Target, a Cullin N-terminal domain-containing protein from Steinernema hermaphroditum: MDSSAKPTVEEASASIGPTLEKAHLLERVSIAEFMMLYTTVSDYCKRDLLNFPNNGGAVVYKVFAQYVREFDSQQAAKINSLPTDEMRLVDGRRNAWENYRKSASFLNQAFRVMNQHWVPRCNDAMKEKAKQGQESPEQKKTYLDAYTMCMTAWKEEMFEKTKNLISNSARVSMKAEVEQAITEHLNALQVFLNKVGLKSTCNKVISKPATCCNKSFIFLMTF

Starting binder, a nanobody: QVQLQESGGGLVQAGGSLRLSCAASGRTFSSPIDGWFRQAPGKEREFVAAIKWLDGSTKYVDSVKGRFTISRDNSKNTVYLEMNSLKPEDTAVYYCGASHVFTLKRIKEKYFHYWGQGTQVTVSS

Here is the predicted structure of the unmutated complex.
Amino acid sequence: MDSSAKPTVEEASASIGPTLEKAHLLERVSIAEFMMLYTTVSDYCKRDLLNFPNNGGAVVYKVFAQYVREFDSQQAAKINSLPTDEMRLVDGRRNAWENYRKSASFLNQAFRVMNQHWVPRCNDAMKEKAKQGQESPEQKKTYLDAYTMCMTAWKEEMFEKTKNLISNSARVSMKAEVEQAITEHLNALQVFLNKVGLKSTCNKVISKPATCCNKSFIFLMTF
Amino acid sequence: QVQLQESGGGLVQAGGSLRLSCAASGRTFSSPIDGWFRQAPGKEREFVAAIKWLDGSTKYVDSVKGRFTISRDNSKNTVYLEMNSLKPEDTAVYYCGASHVFTLKRIKEKYFHYWGQGTQVTVSS
């Protein structure tokens, strides 16, 4: 990575895009490709730290968010072009969801440095600003780990933008499956942090669970 | 495996028109940006036009603005370049490409990961 150049969305997306595509399509990703993706994300999170939070971490976060939105939009459009038989539209969404869970889990692992270091640091900075003068905490931006970004985008693209294409009962059921996946993800992260004796900060945007707590995220930040 | 295939090239008189097509196969995912480049003999491949899948926005090199139009048919996964008022200077091999870049700023050949084989366009005076 050329550390003398300011990090750009174009450079980052060209660098990691091919592997993101393979992961979303469930194509084989070699160990070398995975490590290159992991290392690139890690390197970006450490670039231009003097401009934190607008450093290389912000660049790779934006690239991932835009790629996920692009992929989910295309999946929704493809499914919506199926014959207007409700059973086929529902089955298409369920099949795409099964694949998406796998790709989201895989990509979450590749983005571990962003998830465990850059994201919590951004969220801690937002909490400090909120204490000093915020009036509507619900309107404050909260940064999400890669898995949670995937699932949030999926809900928006698959159900909020296409609500009149299938029955409300089916839509509610499938949204609940996405919400459950988010909750299970956040609970698993909290159990891990409790086992290693680290404090954690709950992800407030997605689950707002009654058991969410404001624990320090020190162990994962030392990566 | 992603494959891009151009068609529609040929010989045309100055002032004429051609429509190039670029069909993508081997995948169900459209690239965030599709584009056209061209290469005259002995010269480097140069940018011609690009289009974003998400919102349909476009960018053109100045020398073709008002004469060329890029468009996309998402149902056919095909990108088009409609070339009007052709000039001898437009003579080149035209390549379609696809990129994982999400912005039309700073479009560069090196950001395109998929390429077609090229189609010859010859504009006679």
């Amino acid at each position: 990575m050329d550390s003398s150049a300011k990090p750009t969305v174009e450079e980052a997306s060209a660098s990691i895009g091919p592997t993101l595509e393979k992961a979303h399509l469930l194509e084989r990703v070699s160990i070398a490709e995975f490590m290159m993706l992991y290392t690139t994300v890690s390197d970006y999170c450490k670039r231009d730290l003097l401009n934190f939070p607008n450093n290389g971490g912000a660049v790779v976060y934006k690239v991932f968010a835009q790629y996920v939105r692009e992929f989910d939009s295309q999946q929704a459009a493809k499914i919506n072009s199926l014959p207007t038989d409700e059973m086929r539209l529902v089955d298409g969404r369920r099949n795409a969801w099964e694949n998406y869970r796998k790709s989201a889990s895989f990509l979450n692992q590749a983005f571990r440095v962003m998830n465990q270091h850059w994201v919590p640091r951004c969220n801690d900075a937002m909490k400090e600003k909120a204490k000093q003068g915020q009036e509507s905490p619900e309107q404050k931006k909260t940064y999400l780990d890669a898995y949670t970004m995937c699932m949030t985008a999926w809900k928006e693209e698959m159900f909020e933008k296409t609500k009149n294409l299938i029955s409300n009962s089916a839509r509610v059921s499938m949204k609940a499956e996405v919400e459950q996946a988010i909750t299970e993800h956040l609970n698993a992260l909290q159990v891990f942090l409790n086992k290693v004796g680290l404090k954690s900060t709950c992800n407030k945007v997605i689950s707002k669970p009654a058991t969410c707590c404001n624990k320090s995220f020190i162990f994962l930040m030392t990566f | 495996q992603v494959q891009l295939q151009e068609s529609g090239g040929g010989l045309v008189q100055a002032g004429g028109s051609l429509r190039l097509s670029c069909a993508a196969s081997g995948r169900t995912f459209s690239s965030p940006i599709d584009g056209w480049f061209r290469q005259a003999p002995g010269k480097e491949r140069e940018f011609v036009a690009a289009i974003k899948w998400l919102d349909g926005s476009t960018k053109y090199v100045d020398s073709v603005k008002g004469r060329f139009t890029i468009s996309r048919d998402n149902s056919k996964n095909t990108v088009y370049l409609e070339m009007n008022s052709l000039k001898p200077e437009d003579t080149a091999v035209y390549y379609c490409g696809a990129s994982h870049v999400f912005t039309l700023k700073r479009i560069k050949e090196k950001y395109f990961h998929y390429w077609g084989q090229g189609t010859q366009v010859t504009v006679s005076s």

The site was largely helical, running along target residues V9 to L25 and K62 to K78. The binder, numbered sequentially rather than by an antibody scheme, met it with all three CDR loops. All structures here came from a model, and all outcomes were computed from them, not measured. Each mutant was made from, and compared with, the best design so far, called the template.

V101T/F102P changed two CDR3 residues: V101 had rested on target E10 and A14, and F102 on target S13, V63 and Q66. Predicted affinity fell far below the template's. The model could not place the mutant reliably; proline may have distorted the loop while removing a large hydrophobic contact.

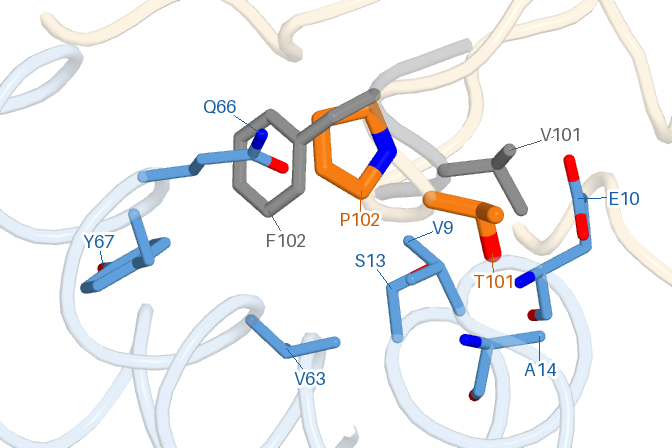
V101T/F102P overlaid on the template's pose near target E10, A14 and V63, with old side chains gray, new ones orange and target residues blue. Here and below, any dashes link polar atoms that lie close in one sampled model; only those that persist from model to model count as bonds in the text.

L54E/F102N replaced the same phenylalanine and a CDR2 leucine that grazed target R69, E70 and S73. The pair was predicted to be very unfavorable for binding. No dependable pose emerged. Asparagine plausibly made a poor partner for target V63, and glutamate may have been repelled by target E70.

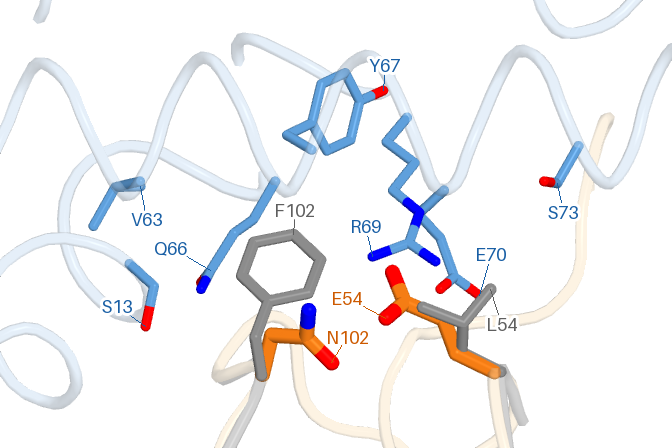
L54E/F102N overlaid on the template's pose near target V63, Q66 and E70.

F29L/R106E altered CDR1's F29, which lay against target E21, L25, Y67, F71 and Q74, and CDR3's R106, which formed a salt bridge with target E10. The modelled complex bound more tightly, and this mutant became the template. The contacts did not explain why: L29 reached fewer residues, E106 put like charges together, and binder H100 and Y114 lost hydrogen bonds to target E21.

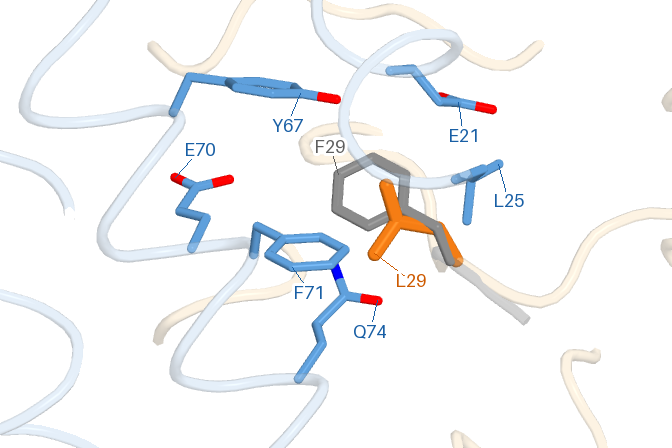
F29L beside target E21, L25, Y67, F71 and Q74.

In L29I/S30K, the old leucine had touched target E21, F71 and Q74, and the serine's backbone had hydrogen-bonded to target Q74. By the model's reckoning, this was a weaker binder than the template. K30 kept the backbone bond, but I29 reached only target F71, perhaps because isoleucine branches close to the backbone. Target E21 regained its hydrogen bonds but lost a salt bridge with binder R27.

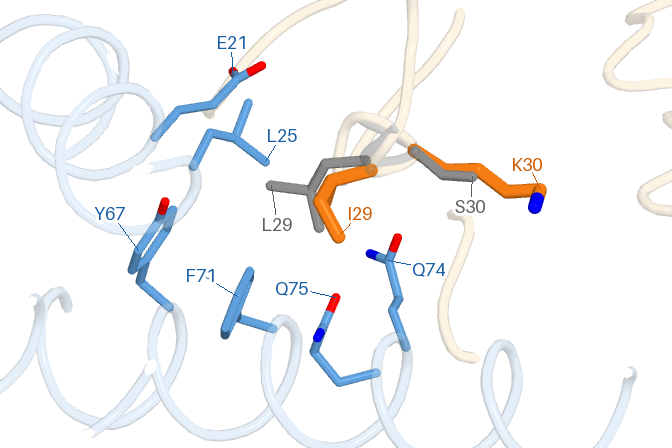
L29I/S30K beside target E21, F71 and Q74.

H100M/Y114K replaced a histidine lying on target G17, P18 and E21 and a tyrosine that skimmed E21. It strengthened predicted binding and became the template. M100 kept the histidine's contacts and added target Y67, while target E21 gained a salt bridge with K114 and a hydrogen bond with binder H113. Either the flexible, nonpolar methionine or the new charge pair could have helped.

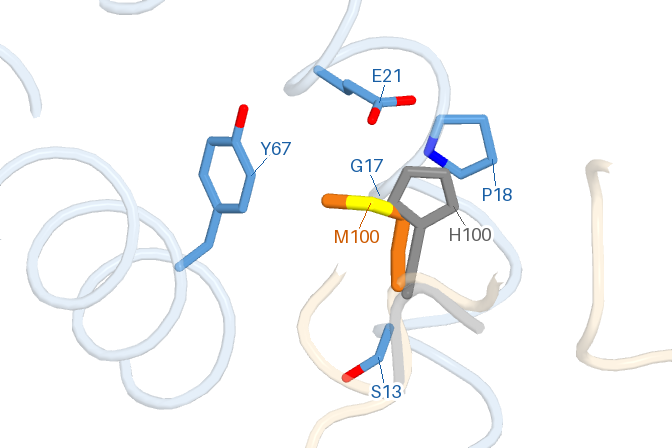
H100M among target G17, P18, E21 and Y67.

R27I/M100W changed that methionine and an arginine that now had no lasting target contact. Computed affinity dropped sharply. I27 only brushed target L25. W100 kept methionine's partners and hydrogen-bonded to target E21, but binder H113 lost its bond there and binder V101 left target A14, suggesting that the bulky ring displaced its neighbors.

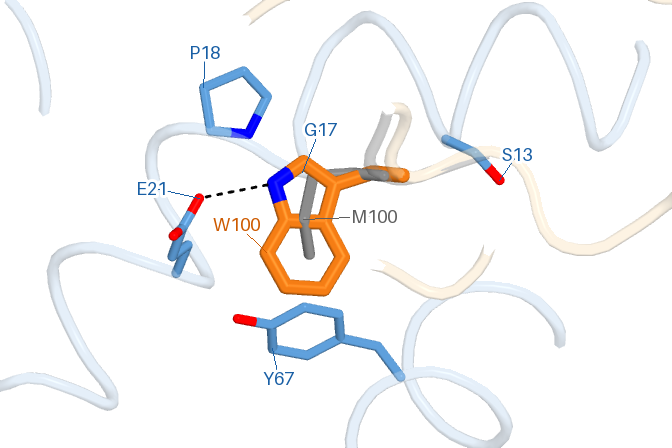
M100W among target G17, P18, E21 and Y67.

S30H/V101G altered the serine bonded to target Q74 and the valine seated on target E10, S13 and A14. It was highly unfavorable for predicted binding. H30 preserved the backbone bond, whereas G101 made only a glancing contact with target S13. Glycine probably left a gap and loosened the loop.

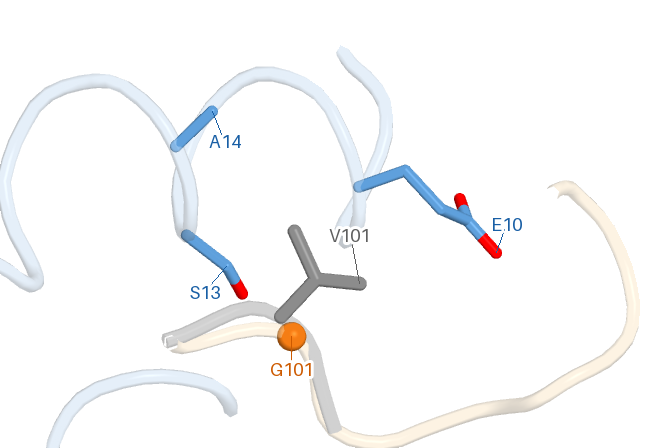
V101G beside target E10, S13 and A14.

S30R/F102I changed the serine again, along with the phenylalanine then touching target V9, V63 and Q66. The modelled complex bound about as tightly as the template, which was retained. R30 kept the backbone bond and leaned on target Q74, while I102 held phenylalanine's contacts and added target S13. An aromatic ring was apparently not essential here.

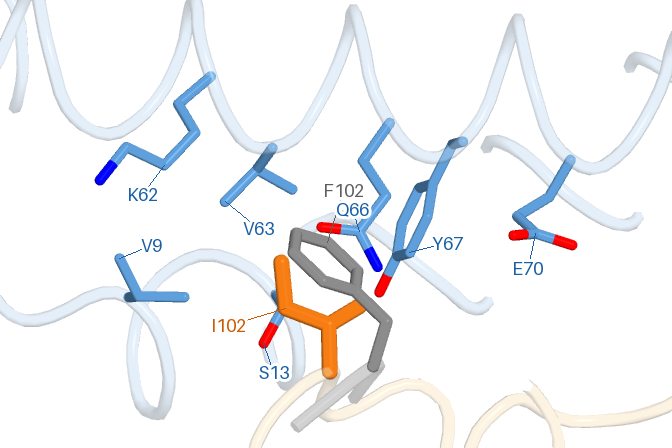
F102I among target V9, S13, V63 and Q66.

L29F/S31V replaced a leucine by then confined to target F71 and Q74 and a serine at the fringe of target E21. The model judged it a stronger binder, making it the template. The restored F29 added target E21, H24, L25 and Y67, while V31 stayed peripheral. The broader packing likely outweighed the loss of binder K114's salt bridge, though neither mutation was tested alone.

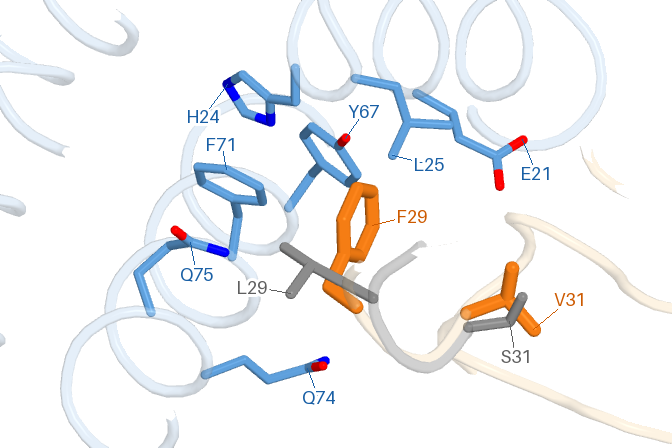
L29F/S31V beside target E21, H24, L25, Y67 and F71.

M100H/E106R restored two starting residues, replacing the methionine on target G17, P18, E21 and Y67 and the glutamate near target E10. It greatly weakened predicted binding. H100 hydrogen-bonded to target E21 and R106 formed a salt bridge with target E10, yet position 100 lost target Y67, and binder F29, W53 and H113 each lost a contact. Packing may have mattered more than these polar pairs.

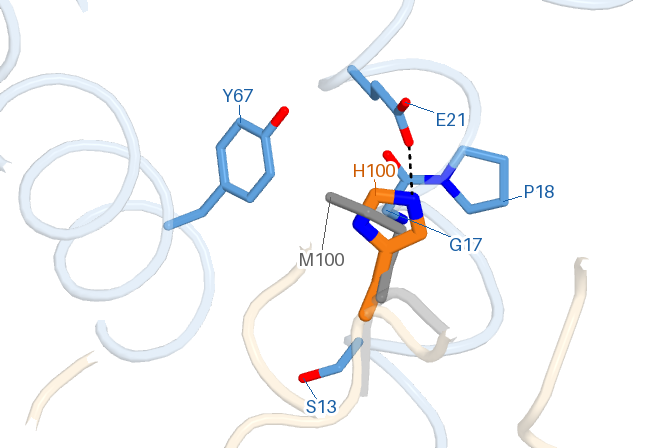
M100H among target G17, P18, E21 and Y67.

G26D/E106Q changed a glycine that skirted target L25 and E27 and the glutamate near target E10. Predicted affinity decreased. D26 made no persistent contact, Q106 scarcely met target E10, and binder F29 lost target E21, H24 and L25. Losing glycine may have reshaped CDR1, masking any benefit from removing the like charge.

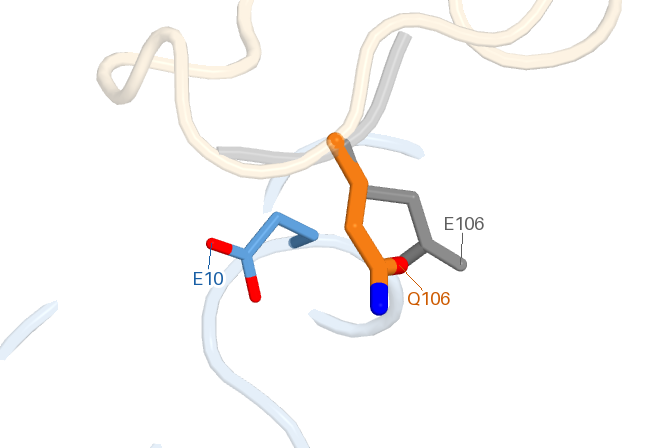
E106Q beside target E10.

S30T/Y111D altered the serine bonded to target Q74 and a CDR3 tyrosine covering target E10, E11 and A14. The computed effect on binding was strongly unfavorable, and the pose became uncertain. Aspartate was the likelier cause, since it exchanged a broad ring for a negative charge beside two target glutamates.

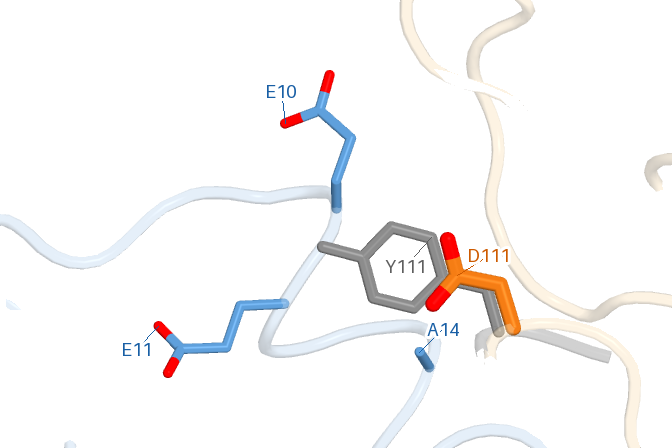
Y111D beside target E10, E11 and A14.

F29V/T103V replaced the widely packed CDR1 phenylalanine and a threonine hydrogen-bonded to target E10. The complex was predicted to bind less tightly than the template. V29 reached only target F71 and Q74, and V103 touched target E10 but had no hydroxyl to bond with it. Either loss could have contributed.

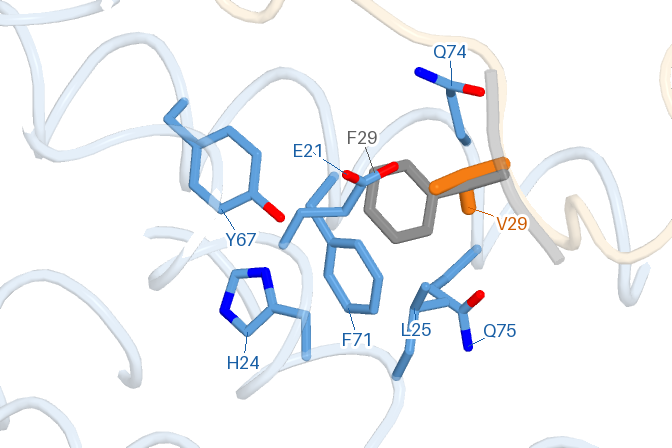
F29V beside target L25, Y67, F71 and Q74.

M100K/F102I changed the methionine spanning target G17, P18, E21 and Y67 and the phenylalanine on target V9, S13, V63 and Q66. In the model's estimate, this was a far weaker binder, with no trustworthy pose. Because I102 had been tolerated in an earlier mutant, suspicion fell on lysine, whose charge may have been costly to bury.

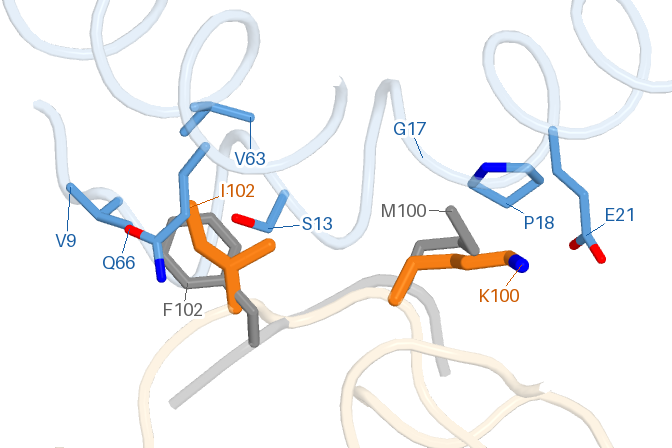
M100K/F102I near target V9, G17, P18, E21 and V63.

T28Y/T103H replaced one threonine at the edge of target L25, Q75 and K78 and another bonded to target E10. It weakened modelled binding substantially. Y28 packed against and hydrogen-bonded to target Q75 and K78, and H103 still bonded to target E10. Binder F29, V101 and F102 shifted their packing, but the contacts did not clearly account for so large a drop.

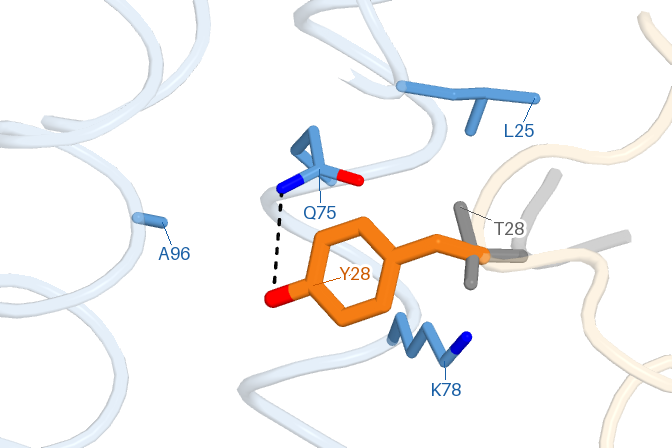
T28Y beside target L25, Q75 and K78.

F102M/H113L changed the phenylalanine on target V9, S13, V63 and Q66 and a histidine that touched target P18 and hydrogen-bonded to target E21. Predicted affinity was much lower than the template's, and the model settled on no convincing pose. Leucine could not supply that hydrogen bond, and flexible methionine may have anchored the loop less firmly.

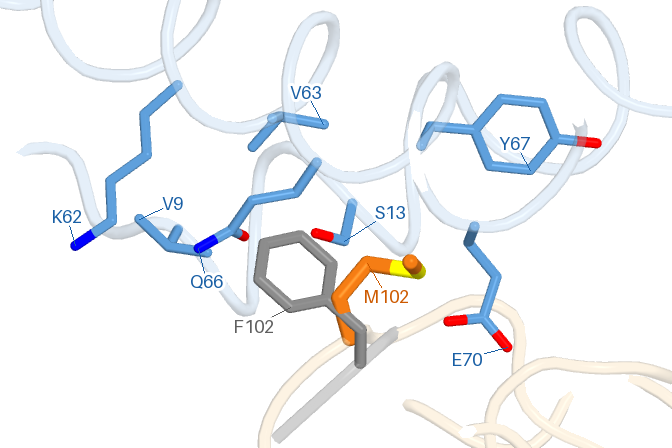
F102M among target V9, S13, V63 and Q66.

The best design overall was the template that L29F/S31V produced. It differed from the start by S31V/H100M/R106E/Y114K, had a confidently modelled interface and was predicted to bind far better.

Its sequence: QVQLQESGGGLVQAGGSLRLSCAASGRTFSVPIDGWFRQAPGKEREFVAAIKWLDGSTKYVDSVKGRFTISRDNSKNTVYLEMNSLKPEDTAVYYCGASMVFTLKEIKEKYFHKWGQGTQVTVSS

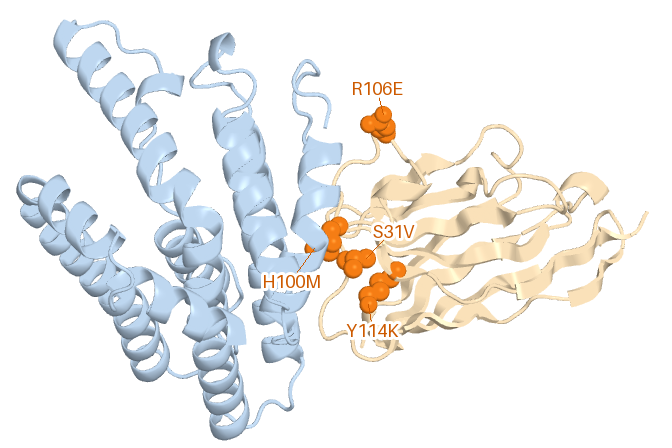
The final complex, with the target pale blue, the binder pale orange and side chains that differ from the start as orange spheres.

Because mutations came in pairs, preferences at single positions remained inferences. The predictions favored mainly hydrophobic packing along the target's helices: phenylalanine at binder position 29 against target L25, Y67 and F71, methionine at 100 reaching from target P18 to Y67, valine at 101 on target A14, phenylalanine or perhaps isoleucine at 102 on target V9 and V63, and tyrosine at 111 over target E10, E11 and A14. Binder W53 and L54 added packing on target E70. Hydrogen bonds came from binder T103 to target E10, from binder H113 to target E21, and from the backbone at binder position 30 to target Q74, a bond that survived several side-chain changes. Glutamate at binder position 106 was carried forward despite its like-charged neighbor, for reasons the contacts left unclear.

The predictions disfavored mutants with isoleucine or valine at binder position 29, tryptophan, histidine or lysine at 100, glycine at 101, proline, asparagine or methionine at 102, or aspartate at 111. They favored preserving the central packing over adding polar contacts at its expense.